An antibody Fv against a bacterial STAS domain

We start with an antibody Fv whose heavy-chain loops lie across a largely helical face of a bacterial STAS domain-containing protein. Every structure and binding outcome here is a computational prediction, and none comes from an assay.

The target sequence is: MTIDTAITQKENETEIMITGELDEQGAEQLKEAFTALLAQAPTVVKINLIGTEIMGSSAIGKILLFYKNFTVGGGRLSVINLAPHLLELFKELKLDSLFPIVGR

The starting design is: VH: QVQLQQSGAELVRAGSSVKMSCKASGYDFEFSIMNWVKQRPGQGLEWIGYIIPIVDLVSYNEKFKGKTTLTVDRSSSTAYMQLRSLTSEDAAVYFCARADFFGSVYLTRAMESWGQGTTLTVSS VL: DIQMTQTTSSLSASLGDRVTISCRASQDISKNLNWYQQKPDGTVKLLIYYASSLHSGVPSRFSGSGSGTDYSLTISNLEHEDIATYFCQQSRRFPRTFGGGTKLEIK

The two are predicted to dock like this:
């Protein structure tokens, strides 16, 4: 199982669009993409999940690790285009208290 | 093998506070959810709240807001629950119970592994 | 809050029997229903999650079913080690809430 990532940079904002299944293997690929993204020292990141319907708990963990590493340097994260069931799960975990979360 | 070792039984005076611990091993403590559950004798179970160790995010059942404080020490893989202003209604067995972020989201919503419980007795 | 009701508080059965324990939610929980076993010594184990998914290491004589507001746990071929109290718990919304429990005795 694989994912594709597409990074778009506009002025002060970096968007990473993720397409594919965020199962255990996809979550590891996501971690690798996040590590590479952190090395570019962005200041604002949007994680775009328009292409993701399936997300295992491992991917949530990787997003939280990215959030922690990114915000220690003053970065600002948001997550956009969550499928309804993923939006519900993120709100149940109160992740919207950590970063903005927007549904489709 | 996942193990949650809870601190021993407590006898504490009404009006005081108590802090109990739950030491975790056999899994990735940071990438998990630690729940706490209350069981009074002869009664069902009540969910107190959870903490997500990697980000120190806490969510409380409103019934326990103000009564409880959940914390973690990530370096020792230990979760803590403090209860304040103890009354006889706080006398119970308290469980820690974890879910992790690996596998199904439906299993993450469950309490997969439980500690043995800590019995709290409150004296007047 | 979602109220969880287990109307049978205790039940007695013979070794080898099949028993069914019921659990009702006060509103639709869309299969977000878990079952736990608490042994007489107080230890608690997850049996079933998401209404019907058997947790790793749980004997196949345990099964779960249901949807909407009505759920059940079935234990076939009862064994002495099945003496316990069984709790349902909804995971659809916070706060998580539990049923009152059903105590199973083997006669």
């Amino acid at each position: 199982m694989t994912i594709d990532t597409a990074i778009t940079q506009k002025e002060n904002e970096t968007e990473i669009m993720i397409t594919g299944e965020l199962d255990e293997q996809g979550a590891e690929q996501l971690k690798e993409a996040f590590t590479a993204l952190l090395a570019q020292a962005p200041t604002v990141v949007k994680i775009n999940l328009i292409g993701t319907e399936i997300m295992g708990s491992s991917a949530i963990g990787k997003i939280l690790l990215f959030y922690k590493n990114f915000t220690v340097g003053g970065g600002r994260l948001s997550v956009i285009n969550l499928a309804p069931h993923l939006l519900e799960l993120f709100k149940e975990l109160k992740l919207d208290s950590l970063f903005p979360i927007v549904g489709r | 093998q996942v193990q949650l070792q809870q601190s021993g039984a407590e006898l504490v005076r009404a009006g005081s506070s108590v802090k109990m611990s739950c030491k975790a091993s056999g899994y990735d403590f940071e990438f998990s959810i630690m729940n706490w559950v209350k069981q009074r004798p002869g009664q069902g179970l009540e969910w107190i709240g959870y903490i997500i160790p990697i980000v120190d995010l806490v969510s409380y059942n409103e019934k326990f807001k103000g009564k409880t404080t959940l914390t973690v020490d990530r370096s020792s893989s230990t979760a803590y629950m403090q209860l304040r202003s103890l009354t006889s209604e706080d006398a119970a067995v308290y469980f820690c119970a974890r879910a992790d972020f690996f596998g199904s989201v439906y299993l993450t919503r469950a309490m997969e592994s439980w500690g043995q419980g800590t019995t709290l007795t409150v004296s007047s | 809050d979602i109220q969880m009701t287990q109307t049978t508080s205790s039940l007695s059965a013979s070794l080898g029997d099949r028993v069914t324990i019921s659990c009702r939610a006060s509103q639709d929980i869309s299969k977000n229903l878990n079952w736990y076993q608490q042994k007489p010594d107080g230890t608690v184990k997850l049996l079933i999650y998401y209404a019907s998914s058997l947790h790793s290491g749980v004997p196949s004589r345990f099964s779960g079913s249901g949807s909407g507001t009505d759920y059940s746990l079935t234990i076939s071929n009862l064994e002495h080690e099945d003496i316990a109290t069984y709790f349902c718990q909804q995971s659809r919304r916070f706060p998580r809430t539990f049923g009152g429990g059903t105590k199973l005795e083997i006669k």

Antibody residues carry H: or L: for the heavy or light chain, numbered sequentially along each, and unprefixed residues belong to the target. In CDR-H3, H:Phe101 lies against Ser57, Ile60, Gly61 and Leu64. CDR-H2 reaches Leu64, Tyr67, Lys68 and Leu98, while H:Arg109 and L:Arg92 form salt bridges with Glu92 and Glu88. Each step is compared with the best design so far, which we call the template.

We begin with H:Ile54Trp, in CDR-H2, where the isoleucine rests on Leu64 and Lys68. The variant is predicted to bind much more weakly, and no reliable pose emerges. The indole is probably too bulky to fit against this helix.

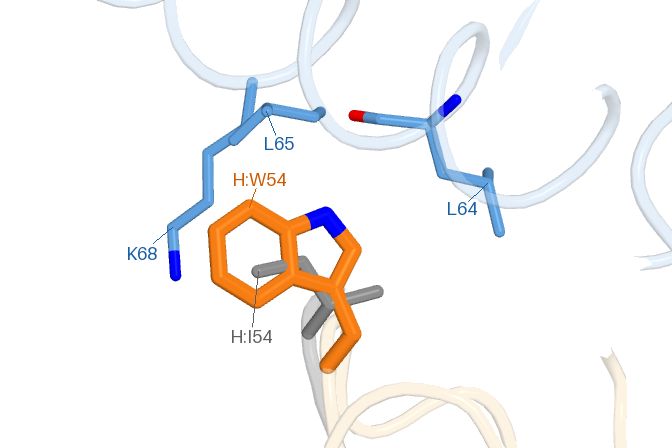
H:Ile54Trp near Leu64, Leu65 and Lys68, with the old side chain gray, the new one orange and target residues blue. Each close-up shows one of several predicted models, with close polar atoms joined by dashes; the text counts only contacts that most of the models share.

The next step combines H:Phe102Asn and H:Ser104Leu in CDR-H3 with L:Phe94Tyr in CDR-L3. The old residues respectively lean on Ser58, graze Ser57 and sit against Glu92. This design is predicted to bind more tightly and becomes the template. The asparagine only brushes Glu24, Ser57 and Ser58, and the leucine and tyrosine keep their predecessors' contacts. However, the H:Gly103 backbone gains a hydrogen bond to Ser57, and H:Ile54 reaches Leu65. The loop may be seating better, though we cannot yet credit any one substitution.

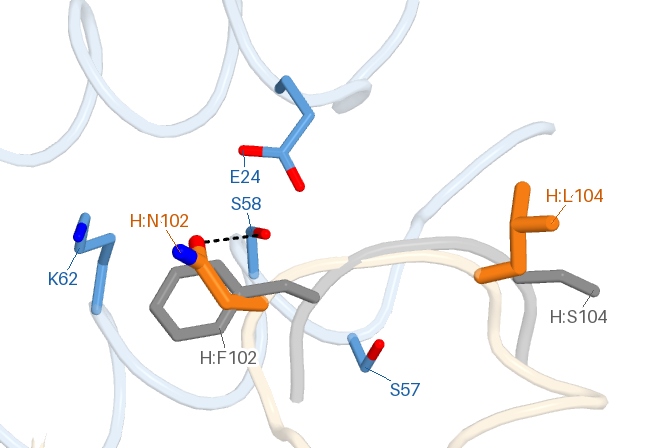
H:Phe102Asn and H:Ser104Leu with Glu24, Ser57, Ser58 and Lys62.

Now take H:Ile33Thr, H:Phe101Met and L:Tyr94Val. The CDR-H1 isoleucine grazes Leu93, the tyrosine lies on Glu92, and the phenylalanine covers the patch around Gly61 while its backbone hydrogen-bonds to Ser58. Predicted binding is far weaker, with no dependable pose. Losing two aromatic rings from the interface is a plausible cause.

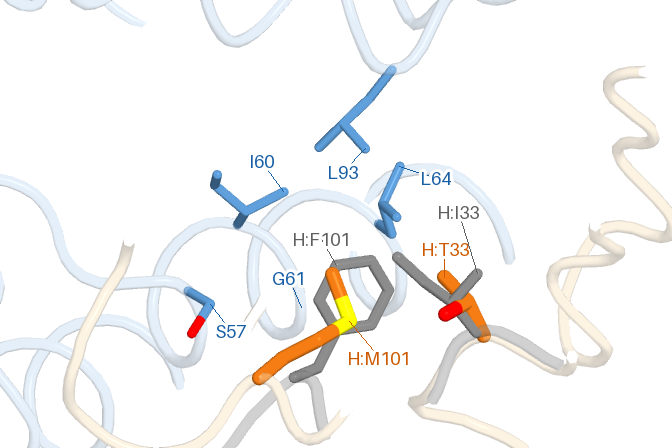
H:Phe101Met and H:Ile33Thr laid onto the template's pose, with Ser57, Ile60, Gly61, Leu64 and Leu93.

H:Asn102Phe restores the original residue where asparagine lightly touches Glu24, Ser57 and Ser58. The result is predicted to bind more weakly. The ring returns to Ser58, but H:Phe101 loses its Gly61 contact and a hydrogen bond to Ser58, and H:Gly103 loses one to Ser57. So asparagine does contribute to the template's advantage, perhaps because a large ring here holds the neighboring backbone off the target.

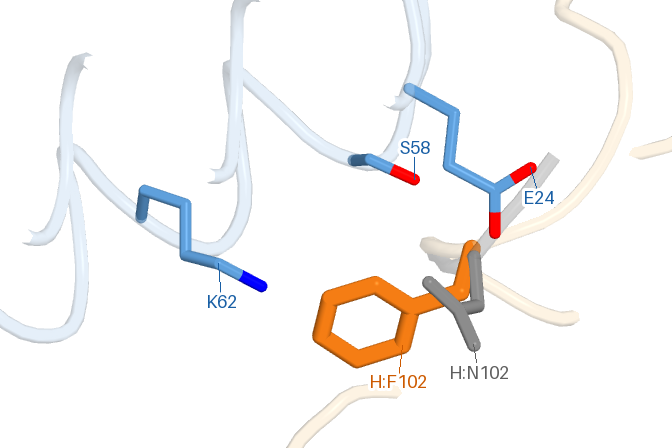
H:Asn102Phe beside Glu24, Ser58 and Lys62.

Back in CDR-H2, H:Val55Ala shortens a side chain that nestles against Tyr67 and Leu98. The model predicts much weaker binding. Alanine barely reaches Leu98, and a salt bridge in the template between H:Glu30 and Lys68 disappears. Valine's methyl groups apparently fill a hydrophobic space that alanine leaves open.

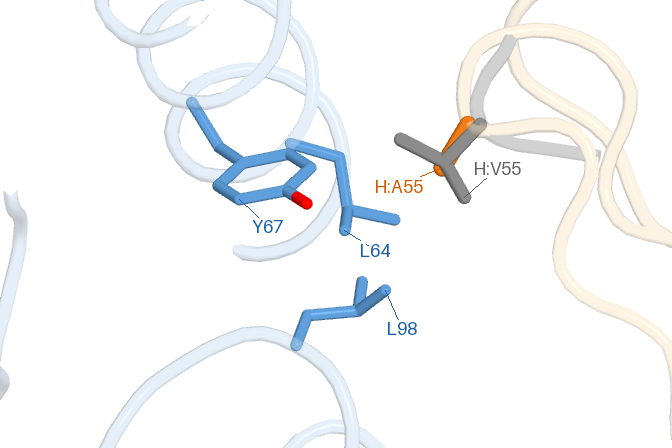
H:Val55Ala with Leu64, Tyr67 and Leu98.

The following step puts H:Val55Phe at that same spot, along with H:Tyr50Arg and H:Ser59Lys. The tyrosine hydrogen-bonds to the Leu93 backbone, and the serine touches Lys94. This trio is predicted to bind far more weakly and yields no trustworthy pose. Phenylalanine may overfill the valine's space, or the added positive charges may be repelled by Lys94.

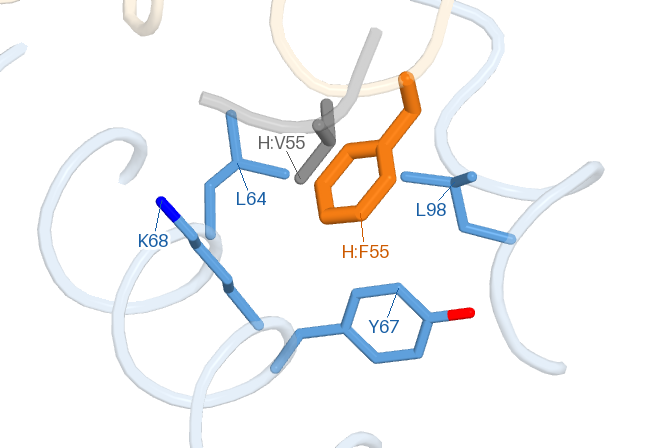
H:Val55Phe among Leu64, Tyr67, Lys68 and Leu98.

With H:Ile33Asp, we replace a residue that only skims Leu93. Binding is predicted to weaken. Aspartate skims the same leucine, but contacts shift elsewhere: H:Tyr50 and H:Ile54 gain hydrogen bonds and H:Tyr106 meets His85, while H:Phe101 loses its bonds to Ser58 and H:Glu30 its salt bridge. A charge beside this hydrophobic surface may unsettle the surrounding loops.

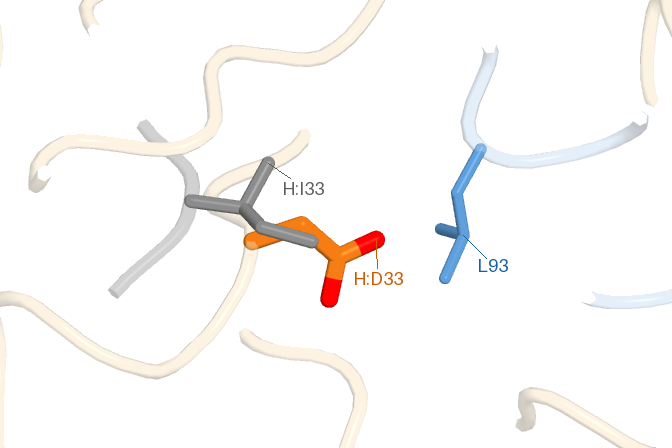
H:Ile33Asp next to Leu93.

Next come H:Ile54Phe, H:Phe101Tyr and L:Arg96Phe. In the template, the isoleucine spans Leu64, Leu65 and Lys68, the phenylalanine sits over Gly61, and the arginine pairs with Glu92. The prediction is for much weaker binding, without a credible pose. Extra bulk at H:54, a hydroxyl pushed into a snug site and the removal of a salt-bridge partner could each contribute.

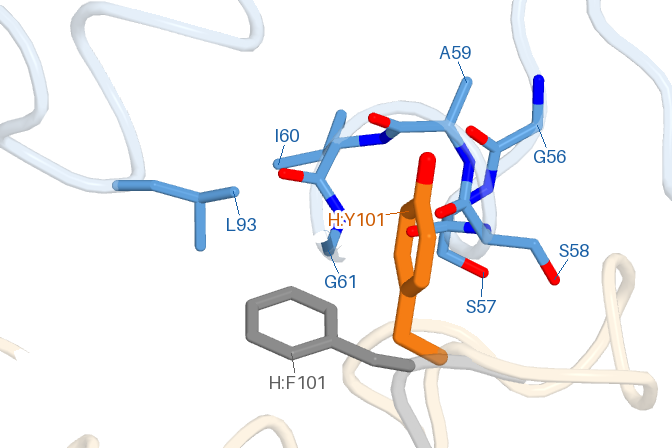
H:Phe101Tyr laid onto the template's pose, with Gly56 through Gly61 and Leu93.

We then try H:Phe31Trp, H:Ile33Phe and H:Phe101Ser. The old CDR-H1 residues contact Gly61 and Leu65 and lightly touch Leu93, respectively, while H:Phe101 occupies its patch from Ser57 to Leu64. The combination is predicted to bind far more weakly, and its placement is uncertain. Serine would leave that patch uncovered, and larger rings nearby evidently do not compensate.

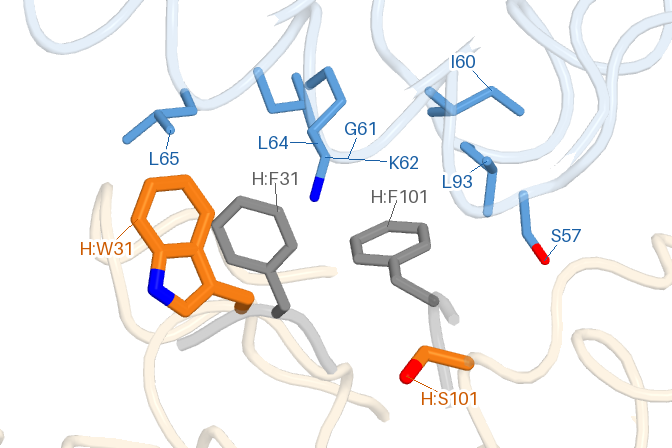
H:Phe101Ser and H:Phe31Trp laid onto the template's pose, with Ser57, Ile60, Gly61, Leu64, Leu65 and Leu93.

Consider H:Ile54Leu, H:Phe101Ile and H:Asn102Thr, which replace the contact with Leu64, Leu65 and Lys68, the ring over Gly61, and a light touch around Ser58. Predicted binding drops steeply. Leucine keeps the old contacts and threonine remains peripheral, but the new isoleucine hardly touches the target, and H:Gly103 loses its hydrogen bonds to Ser57. Suspicion falls on position H:101.

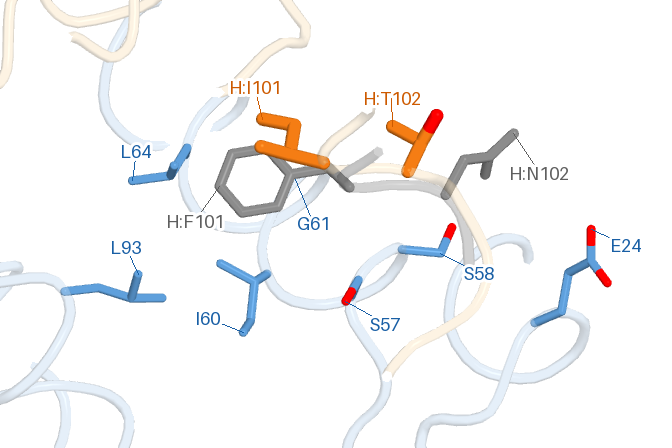
H:Phe101Ile and H:Asn102Thr with Glu24, Ser57, Ser58, Ile60, Gly61 and Leu64.

Another step brings H:Leu57Ser, H:Gly103Ser and H:Val105Asp. The leucine lies on Lys94 and Leu98, the glycine backbone bonds to Ser57, and the valine rests on Gly56 and Leu89. This variant is predicted to bind much more weakly, with no convincing pose. Polar groups now face hydrophobic partners, and serine may also hinder a turn that glycine makes easily.

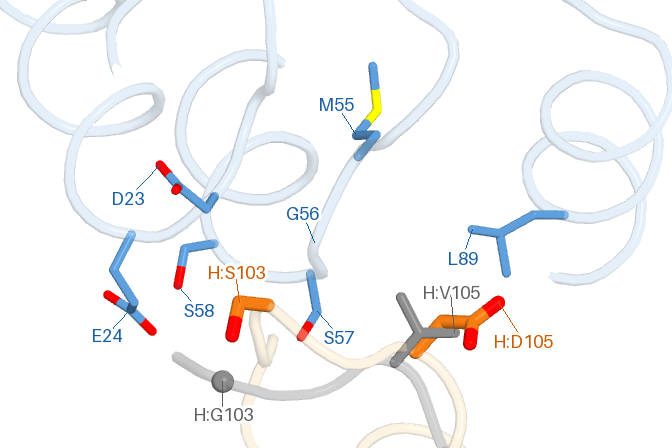
H:Gly103Ser and H:Val105Asp laid onto the template's pose, with Glu24, Gly56, Ser57, Ser58 and Leu89.

Now H:Phe101Ile comes alone, replacing the ring that contacts Ser57, Ile60, Gly61 and Leu64. It is predicted to bind far more weakly. Isoleucine touches Ser57, Ile60 and Leu93 and bonds to Ser57 through its backbone, but it abandons Gly61, Leu64 and Ser58, and H:Gly103 loses its Ser57 bonds. Hydrophobicity alone is not enough. Gly61, having no side chain, probably leaves a hollow in the helix that suits a flat ring.

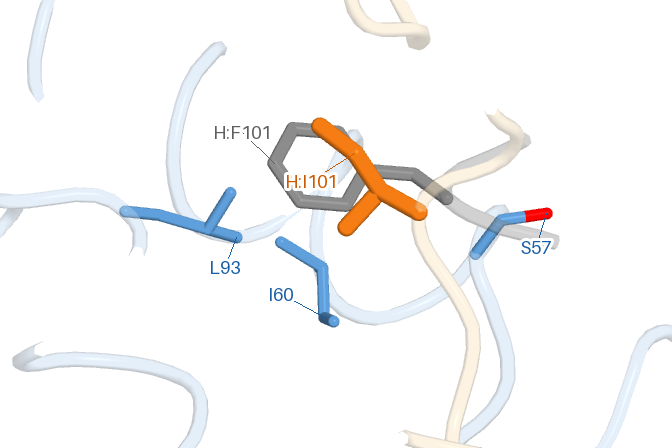
H:Phe101Ile with Ser57, Ile60 and Leu93, the old binder laid onto the new pose.

We move to H:Ile33Val, H:Val105Leu and H:Arg109Lys, where the old residues respectively graze Leu93, cover Gly56 and Leu89, and pair with Glu92. Weaker binding is predicted. Valine still grazes Leu93, but leucine trades Gly56 for Glu88, and lysine makes its salt bridge with Glu88 instead. H:Phe101 switches its backbone bonding from Ser58 to Ser57, suggesting that even these conservative changes shift the loop out of register.

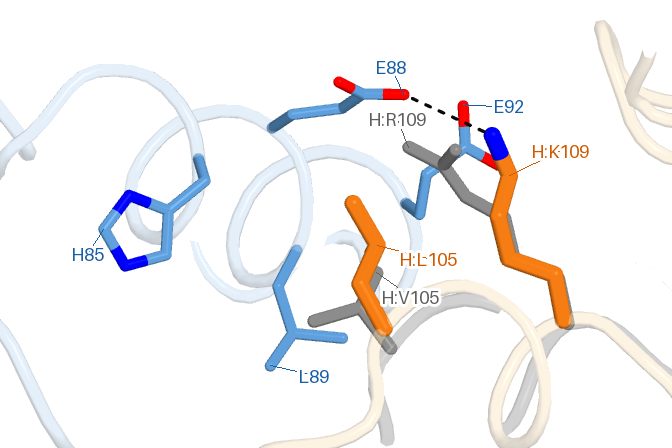
H:Val105Leu and H:Arg109Lys with His85, Glu88, Leu89 and Glu92, the old binder laid onto the new pose.

Then we have H:Ile52Leu, H:Gly103Asn and L:Arg92Lys. The isoleucine brushes Leu64 and Leu93, the glycine bonds to Ser57, and the arginine pairs with Glu88. Together they are predicted to bind more weakly. Leucine remains marginal, neither asparagine nor lysine holds a lasting contact, and H:Phe101 slips from Gly61 and Leu64 toward Leu93. The tip of CDR-H3 may need glycine to sit close, although this step does not isolate it.

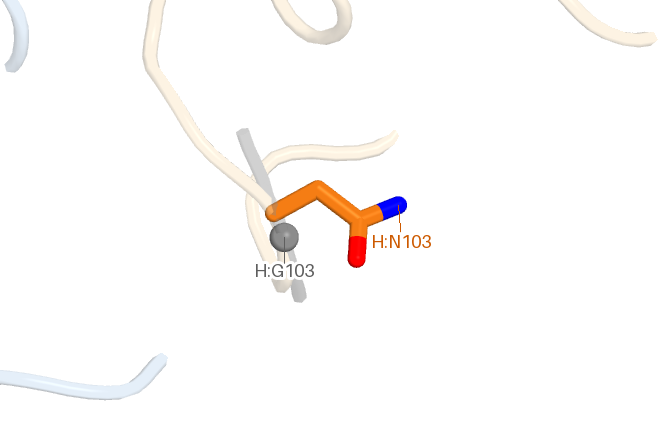
H:Gly103Asn, the old binder laid onto the new pose, with no target residue near enough to draw.

H:Thr108Gln changes a CDR-H3 residue that both touches and hydrogen-bonds to Ser57. The variant is predicted to bind more tightly, and we adopt it as the template. Glutamine stays against Ser57 without that hydrogen bond, while H:Tyr50 gains one to the Glu92 backbone. A small adjustment in seating is possible, but the contacts do not clearly explain the gain.

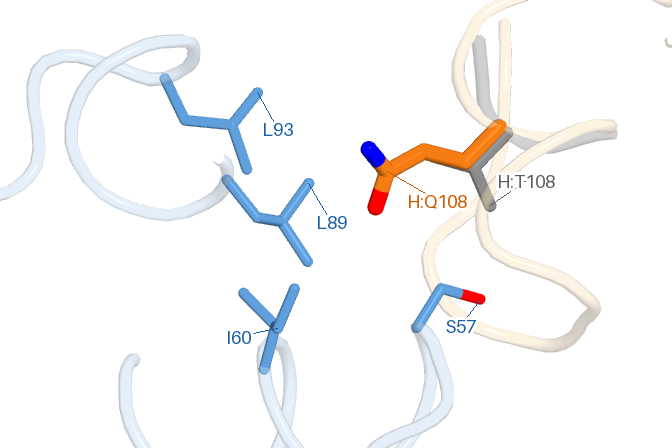
H:Thr108Gln with Ser57, Ile60, Leu89 and Leu93.

On this template we make H:Glu30Thr, H:Phe31Asp and H:Ser59Asn, whose old residues respectively pair with Lys68, lie on Leu65 and touch Lys94. Binding is predicted to be weaker. Threonine has no stable contact, aspartate merely brushes Gly61 and Lys62, and asparagine keeps Lys94. A new backbone hydrogen bond from H:Ile54 to Lys68 apparently cannot offset the lost salt bridge and hydrophobic contact.

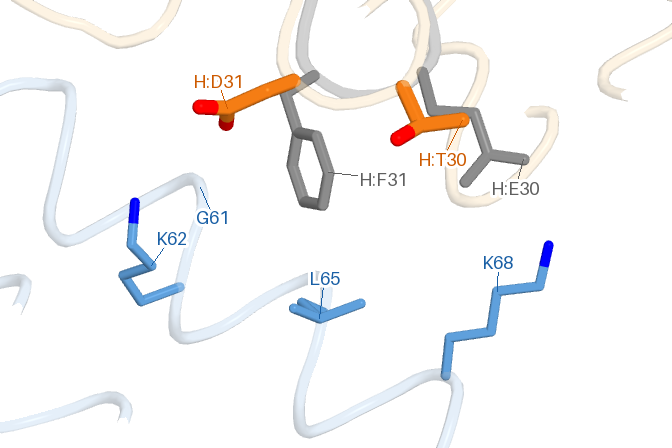
H:Phe31Asp and H:Glu30Thr with Gly61, Lys62, Leu65 and Lys68.

Now consider H:Phe31Ile, H:Ser59His and H:Asn102Gly, replacing the contacts with Leu65 and Lys94 and the light touch on Glu24, Ser57 and Ser58. This design is predicted to bind more tightly and becomes the template. Isoleucine covers both Gly61 and Leu65, histidine stays on Lys94, and the glycine backbone hydrogen-bonds to Ser57, although H:Ile54 loses Leu64. Glycine may let the loop approach more closely, but the three substitutions share the credit.

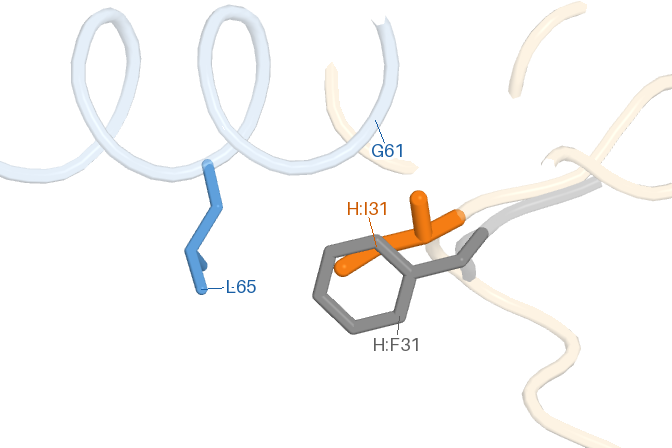
H:Phe31Ile against Gly61 and Leu65.

That design is the best overall, with a confidently modelled interface, and it is predicted to bind much more tightly than the start. It carries H:Phe31Ile, H:Ser59His, H:Phe102Gly, H:Ser104Leu, H:Thr108Gln and L:Phe94Tyr.

Its sequence is: VH: QVQLQQSGAELVRAGSSVKMSCKASGYDFEISIMNWVKQRPGQGLEWIGYIIPIVDLVHYNEKFKGKTTLTVDRSSSTAYMQLRSLTSEDAAVYFCARADFGGLVYLQRAMESWGQGTTLTVSS VL: DIQMTQTTSSLSASLGDRVTISCRASQDISKNLNWYQQKPDGTVKLLIYYASSLHSGVPSRFSGSGSGTDYSLTISNLEHEDIATYFCQQSRRYPRTFGGGTKLEIK

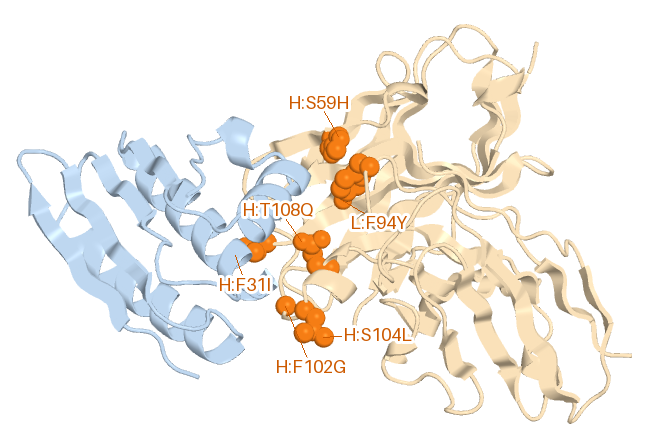
The final complex, with the target pale blue, the binder pale orange and side chains that differ from the start as orange spheres.

So what does this target want? The predictions favor phenylalanine at H:101, over Ile60, Gly61 and Leu64, followed by glycines at H:102 and H:103 whose backbone can bond to Ser57 and Ser58. They favor medium-sized hydrophobic residues around it, most clearly isoleucine at H:54 and valine at H:55, and more tentatively isoleucine at H:31, leucine at H:57 and valine at H:105. Glutamine is preferred to threonine at H:108, and H:Tyr50 supplies hydrogen bonds to the target backbone. Arginines at H:109, L:92 and L:96 complement Glu88 and Glu92, though none is tested alone.

The predictions argue against replacing the H:101 ring, putting large rings at H:54 or H:102, shrinking H:55, and placing acidic side chains against the target's leucines.